Antibody variants against a bacterial ester cyclase

We begin with an antibody Fv that sits along a strand of its target, a bacterial ester cyclase, and reaches across to a neighbouring helix. Structures and binding effects here are model predictions, and experiments might show otherwise.

The target: MMSNLSSLEITSEYVAALAAGDTERMNALRTPDFELDFVYGDASASGPLSSEETKQFWPSWLIGFPEMDYEVTRTIAAEDVVVTQWVFMGTHSQPLGPPIFEPVVKPTGRTIMFRGVSIYEISDGLITHETTYLDLATLMVELGIEP

The starting design: VH: EVQLVESGGGLVQPGGSLRLSCAASGFTLSTGYMNWVRQAPGKGLEWVGEIKPKRHEYTTHYAESVKGRFTISRDDSKNSLYLQMNSLKTEDTAVYYCARLKEARVFGRNPDDNKAPWGQGTTVTVSS VL: DIVMTQTPLSLSVTPGQPASISCKSSQSLLASSAATKLNWVLQKPGQSPQRLIYEVSNRDSGVPDRFSGSGSGTDFTLKISRVEAEDVGVYYCMQSLEGTTFGQGTKLEIK

Predicted complex (target, then binder):
Amino acid sequence: MMSNLSSLEITSEYVAALAAGDTERMNALRTPDFELDFVYGDASASGPLSSEETKQFWPSWLIGFPEMDYEVTRTIAAEDVVVTQWVFMGTHSQPLGPPIFEPVVKPTGRTIMFRGVSIYEISDGLITHETTYLDLATLMVELGIEP
Amino acid sequence: EVQLVESGGGLVQPGGSLRLSCAASGFTLSTGYMNWVRQAPGKGLEWVGEIKPKRHEYTTHYAESVKGRFTISRDDSKNSLYLQMNSLKTEDTAVYYCARLKEARVFGRNPDDNKAPWGQGTTVTVSS
Amino acid sequence: DIVMTQTPLSLSVTPGQPASISCKSSQSLLASSAATKLNWVLQKPGQSPQRLIYEVSNRDSGVPDRFSGSGSGTDFTLKISRVEAEDVGVYYCMQSLEGTTFGQGTKLEIK
């Protein structure tokens, strides 16, 4: 969809869709050649996720946290790049499975909180690339997963 | 059905202490930025202070007029907010409200995130 | 401290007529999150305060569309396009960038 929304408006709409669990709206805001680059250590050595892999990724994460909060604490915006600092908080009340976790991580009942930074690249009203750095150590500890 | 209910107000002498409570029902406090706001008789609203949610380590901030004398705390397991008031002065006489003041850019699938309730208030009178 | 200055402090309006309230802050209310931390609160007679508008222009649930907020930086405006009897009360602008500060309040009355 072509849009005259600013980079900030596009990114805000994407984050709102993510937090709402609206993965179809998230998919509609990415380009067909989109890549998702999660930077969380040696476990991510396989490179960025393609657009199709990203479509499978988000439902697998979001199903684990039916109720969650995502707070954007800082935004730096340029014409075609937006950087957000954020805090995720969610209660792990459903299984977390493939493609993110294999074997499945059974619900822990724990409330997890971790921080991160995301860099969004925008062209023609759509997101072409996301790079996300996150506090993986906190995430693993709070999920009860040994590094 | 979303409610905040203050209690613990009353008459107290200058220099005295009082502890206010605020109980939430119909929603949970745990994600909320919680605040105390007061209103002196016939006057406008004056912010007293805030306490942030757990994701911001429960940090507190106070208006200069109460700093060092008042302490805000919360107990998320009891769904409750507190205001400890020490070294009370006559200018502290007011109706005290607890309120959830929604922060922009908090997104979630919890419908309570969009609610900004205020309590009915509890009256504190500081006089000799 | 951020000072919030409202004008006018009192309005008397014929039903159906527009009303406008100005709020000026002593410094920009733009936060590092990119939110502009300006809100409008209404206290109706004998009631607790209630929020009308957050982040300059977003109406809270249940707030009629005759209420609109605008502004940027340090200058903000609340407009009521057609005042109704239920709109009576005291309107406060409120910053939440550094602590929270209220304006002095604007009392709206019906002629």

Numbering runs sequentially along each chain, and binder residues are labelled heavy or light. Heavy Y33, R55 and H56 gather around target E71, with the arginine also reaching target D69. In CDR-H3, heavy R105, F107 and R109 pair backbones with target V72, Y70 and M68. Light S32, S33 and A34 meet the strand around target T75. Each round alters the best design so far, which we call the template.

What heavy V106Y with heavy R109H produces is weaker predicted binding. In the template, the valine rests on target E71, while the arginine hydrogen bonds to the backbone of target A19, L62 and F65. The variant cannot be placed reliably. Histidine probably cannot span those partners, though the tyrosine may contribute too.

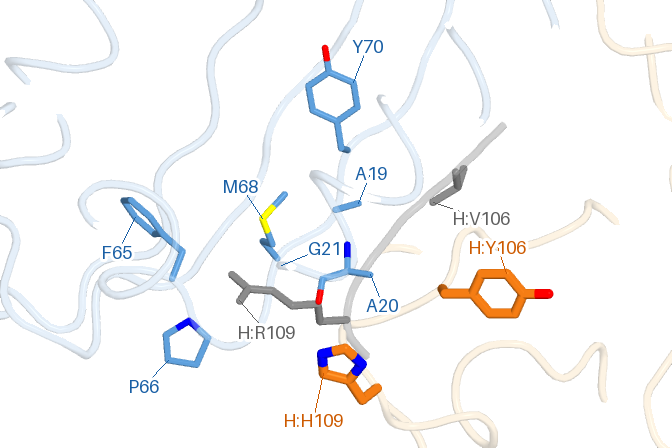
Heavy R109H and V106Y on the template's pose near target A19, A20, G21, F65, P66, M68 and Y70, with old side chains gray, new ones orange and target residues blue. In every panel, a dashed line is a polar contact in that particular model; the discussion ignores those that don't recur across predictions.

Next comes a single change, heavy R109I, and the predicted outcome is a steep decline in binding. No dependable pose emerges. Isoleucine's short side chain donates no hydrogen bonds, so the likely cost is the arginine's network with the target backbone.

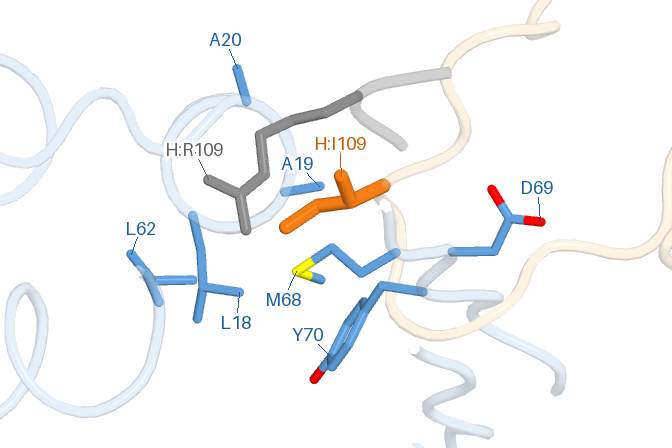
Heavy R109I on the template's pose, near target L18, A19, A20, L62 and M68 to Y70.

Think of heavy Y33R with heavy V106I as a predicted downgrade to binding. Both original residues lie against target E71, and the tyrosine hydrogen bonds to it. Arginine might seem a natural partner for glutamate, but the variant's placement is uncertain, and we cannot separate the two changes.

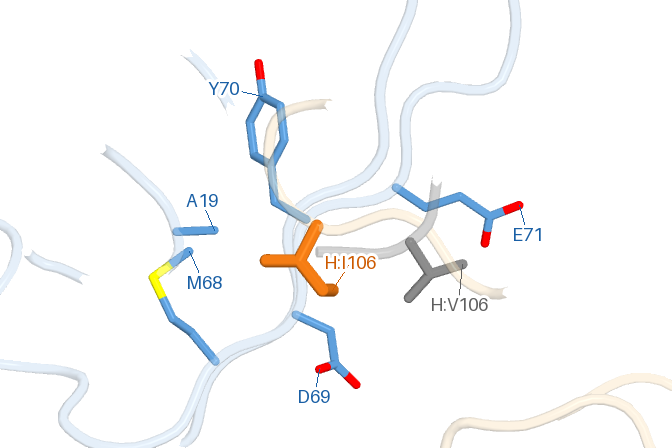
Heavy V106I on the template's pose, near target A19 and M68 to E71.

Against the template, the variant with heavy T31E and G108Y loses heavily on predicted affinity. The threonine rests on target D69, and the glycine grazes target A19, M68 and D69. Charge repulsion and crowding are both plausible, though we have no trustworthy pose to check.

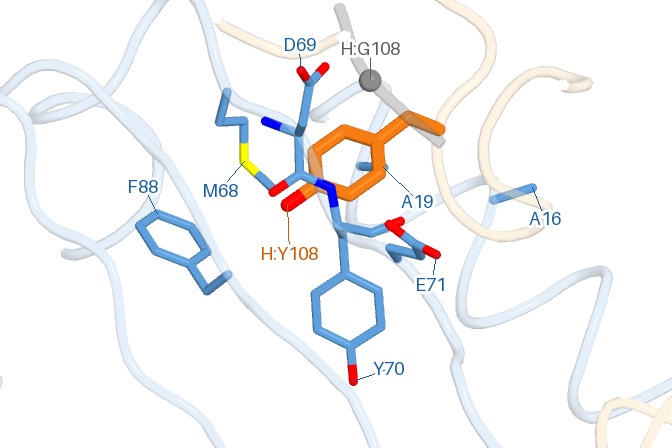
Heavy G108Y on the template's pose, near target A16, A19, M68 to E71 and F88.

As for heavy Y33H with heavy F107Y, this variant is expected to bind far more loosely. It alters both a hydrogen bond partner of target E71 and the ring lying on target V15, A16 and A19. Its pose is unresolved, and either change could be responsible.

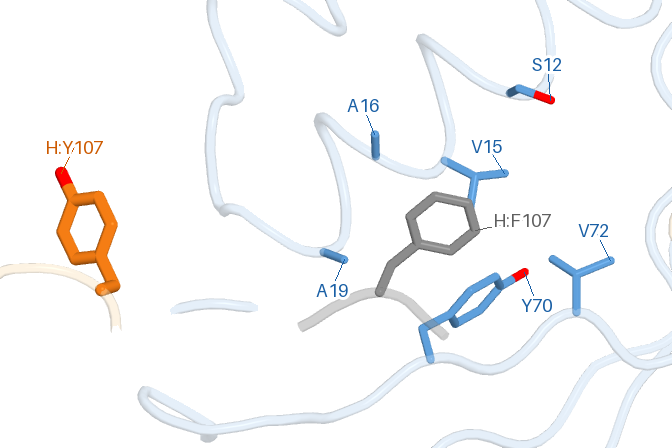
Heavy F107Y on the template's pose, near target S12, V15, A16, A19, Y70 and V72.

Computed affinity following light S32Q turns out higher. The backbone hydrogen bond to target T75 stays, and the longer side chain now lies against target R74. Elsewhere, heavy D113 no longer sits near the like charge of target D69. Both effects may help, and this variant becomes the template.

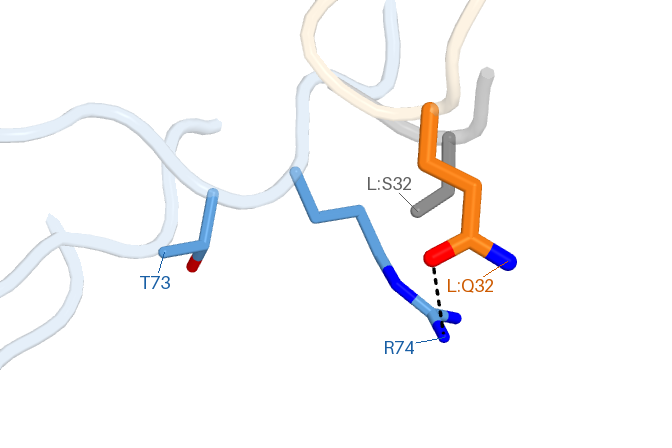
Light S32Q beside target T73 and R74.

What heavy A104L with heavy F107Y gives us is weaker modelled binding. The alanine skimmed target E71, whereas leucine finds no lasting partner. The tyrosine only brushes target A19 and Y70, giving up phenylalanine's helix packing and backbone bond. Heavy R105 also loses its bond to target V72, suggesting that the loop's pairing with the strand loosens.

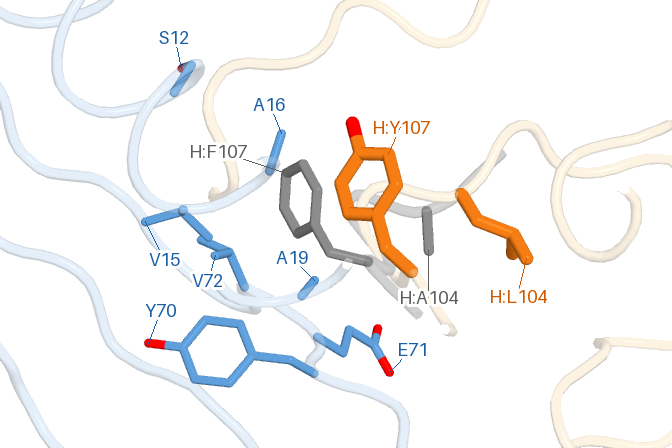
Heavy F107Y and A104L with target S12, V15, A16, A19 and Y70 to V72.

Two changes come next, heavy T31R and R105L, and the predicted outcome is a large decline. In the template, these positions touch target D69 and pair with the backbone of target V72, respectively. Leucine could in principle keep that pairing, and without a reliable pose the contacts leave the loss unexplained.

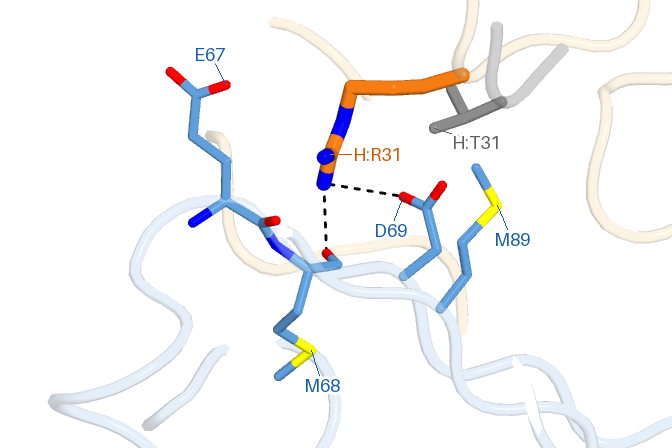
Heavy T31R with target E67, M68, D69 and M89.

Think of heavy F107Y, on its own, as a downgrade to predicted binding. Tyrosine keeps the packing on target V15 and A16 and the backbone bond to target Y70, and adds contact with target A19. These contacts do not account for the decline.

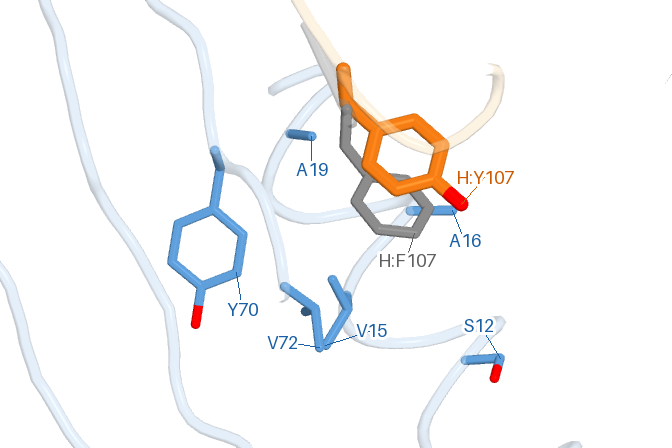
Heavy F107Y beside target S12, V15, A16, A19, Y70 and V72.

Against the template, heavy K54L with heavy G108V wins on predicted affinity by a wide margin. Lysine only grazed target M113, while leucine settles against both target M89 and M113, a sensible match of nonpolar side chains. Valine keeps glycine's faint contacts. The methionine packing is a tempting explanation, but neither change is tested alone. Both enter the template.

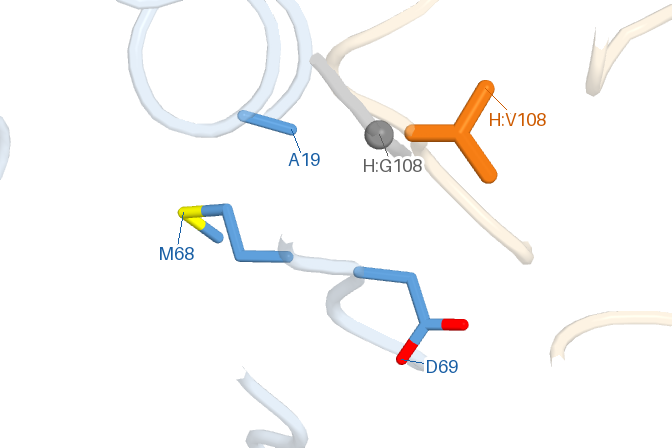
Heavy G108V beside target A19, M68 and D69.

As for heavy R55K with light S33G, the prediction is much looser binding, with no reliable placement. The arginine forms salt bridges with target D69 and E71, and the serine touches target T73 and bonds through its backbone to target T75. Lysine may be unable to bridge both acids, and glycine may make the light loop too flexible.

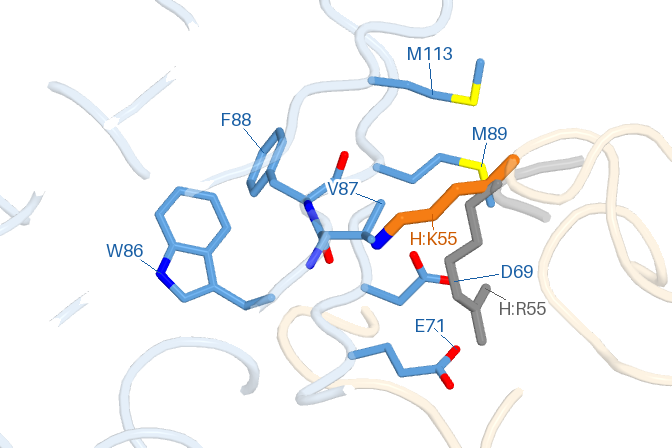
Heavy R55K on the template's pose, near target D69, E71, W86 to M89 and M113.

Predicted affinity following heavy R105L and light S33D turns out far lower. The original residues hold adjoining parts of the strand, at target V72 and at target T73 and T75. We cannot locate this variant with confidence. Heavy R105L has now appeared in two large losses, but each time in company.

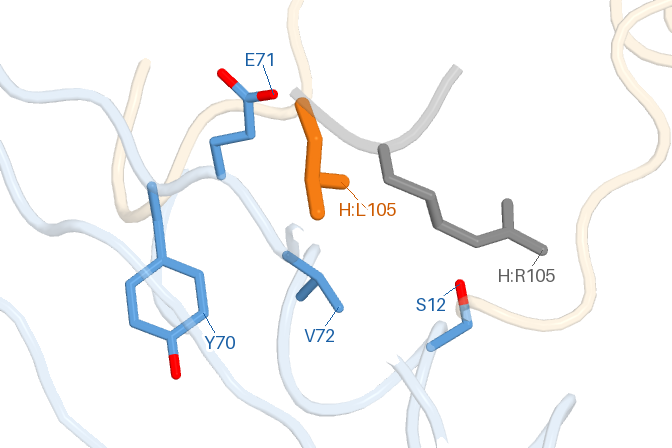
Heavy R105L on the template's pose, near target S12 and Y70 to V72.

What heavy T31L with heavy F107Y produces is tighter predicted binding. Leucine gives up threonine's contact with target D69, while nearby heavy L29 comes to rest on target E67, M68 and D69. The tyrosine keeps the helix contacts and backbone bond, and packs against target V72 in place of Y70. Since it lost ground alone on an earlier template, the gain may come from a rearranged CDR-H1 or from the tyrosine's altered surroundings. Both changes join the template.

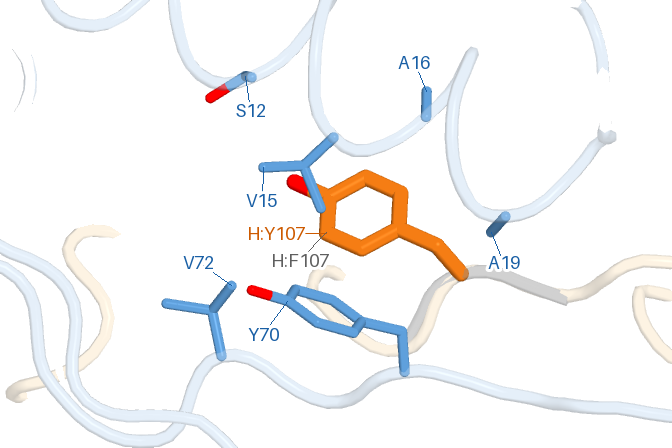
Heavy F107Y with target S12, V15, A16, A19, Y70 and V72.

The next round's change is heavy N110P, and the computed outcome is a sharp decline in binding. Asparagine hydrogen bonds to the backbone of target P66, whereas proline holds no stable contact. The pose shifts, and heavy Y33 and H56 lose contacts with target E71. The missing bond and proline's rigidity may both unsettle the loop.

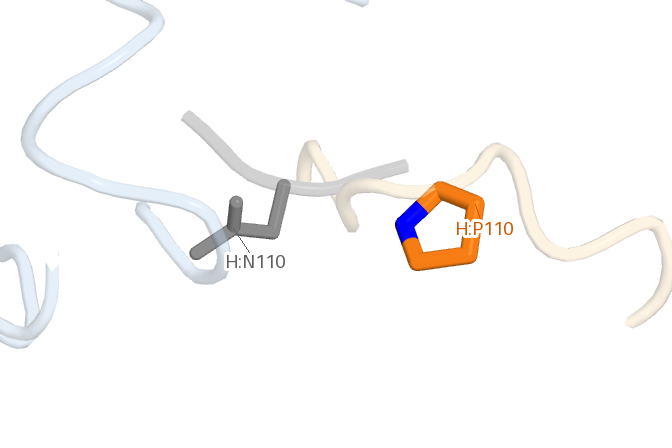
Heavy N110P, with the template laid onto the new pose and no target residue near enough to draw.

Think of heavy L29F as a major downgrade to predicted binding. Leucine nestles against target E67, M68, D69 and M89, but phenylalanine finds no consistent contact, perhaps because its larger, flat ring does not fit. Heavy L31 picks up target D69 and heavy R55 picks up target M89, apparently without compensating.

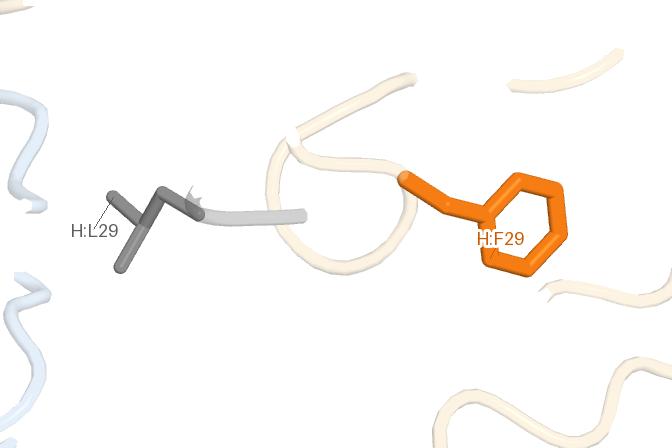
Heavy L29F, with the template laid onto the new pose and no target residue within drawing range.

Against the template, heavy R55M with heavy N110I loses badly on modelled affinity. The salt bridges to target D69 and E71 go, as does the bond to target P66. The antibody sits differently, with methionine on target Q56 and P99, and isoleucine by target F101, E102 and I145. Removing both polar anchors probably costs it the original site.

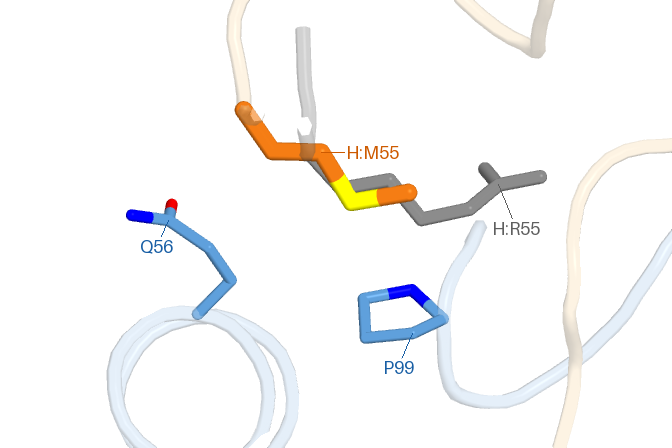
Heavy R55M near target Q56 and P99, with the template laid onto the new pose.

As for heavy L54H with light S33G, we again have a prediction of much looser binding. In this template the leucine only skims target M113, while the serine still meets target T73 and T75. No clear pose emerges. Both variants with this glycine fare poorly, which hints that the serine matters without isolating it.

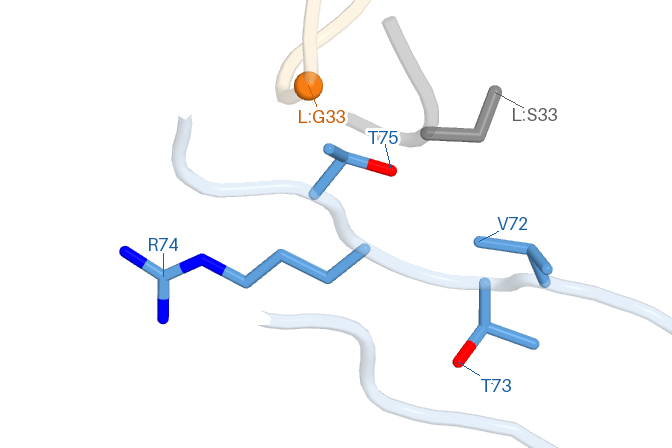
Light S33G on the template's pose, near target V72 to T75.

The best design overall carries light S32Q and heavy T31L, K54L, F107Y and G108V. It is predicted to bind far better than the start, and its interface is modelled with confidence.

Its sequence: VH: EVQLVESGGGLVQPGGSLRLSCAASGFTLSLGYMNWVRQAPGKGLEWVGEIKPLRHEYTTHYAESVKGRFTISRDDSKNSLYLQMNSLKTEDTAVYYCARLKEARVYVRNPDDNKAPWGQGTTVTVSS VL: DIVMTQTPLSLSVTPGQPASISCKSSQSLLAQSAATKLNWVLQKPGQSPQRLIYEVSNRDSGVPDRFSGSGSGTDFTLKISRVEAEDVGVYYCMQSLEGTTFGQGTKLEIK

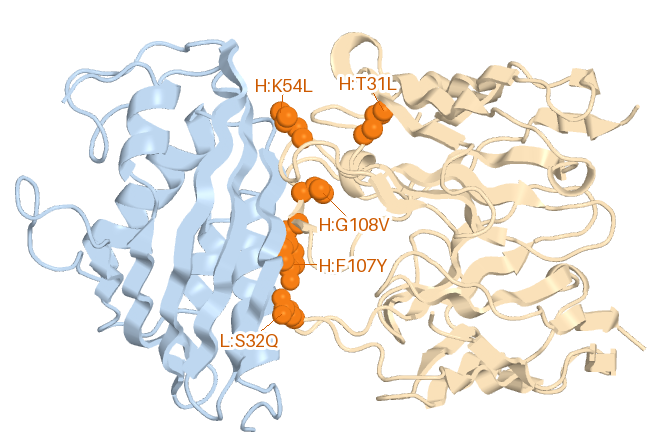
The final complex, with the target pale blue, the binder pale orange and side chains that differ from the start as orange spheres.

So what does this target want? The predictions favor a binder that pairs backbones with the strand from target M68 to T75, through heavy positions 105, 107 and 109 and light position 32. They favor arginine at heavy 109 and asparagine at heavy 110 for hydrogen bonds to the target backbone, leucine at heavy 29 for packing, and glutamine at light 32 to reach target R74. Single changes support each of those side chains.

Paired changes argue more tentatively for keeping heavy Y33 and R55 at the target's acidic patch, heavy V106 and R105 along the strand, and light S33, and for modest nonpolar residues at heavy 31, 54 and 108. Heavy 107 lays an aromatic ring on the helix, with tyrosine favored only in combination. What the predictions discourage is trading those polar anchors for nonpolar side chains, putting proline at heavy 110, or enlarging heavy 29 to phenylalanine.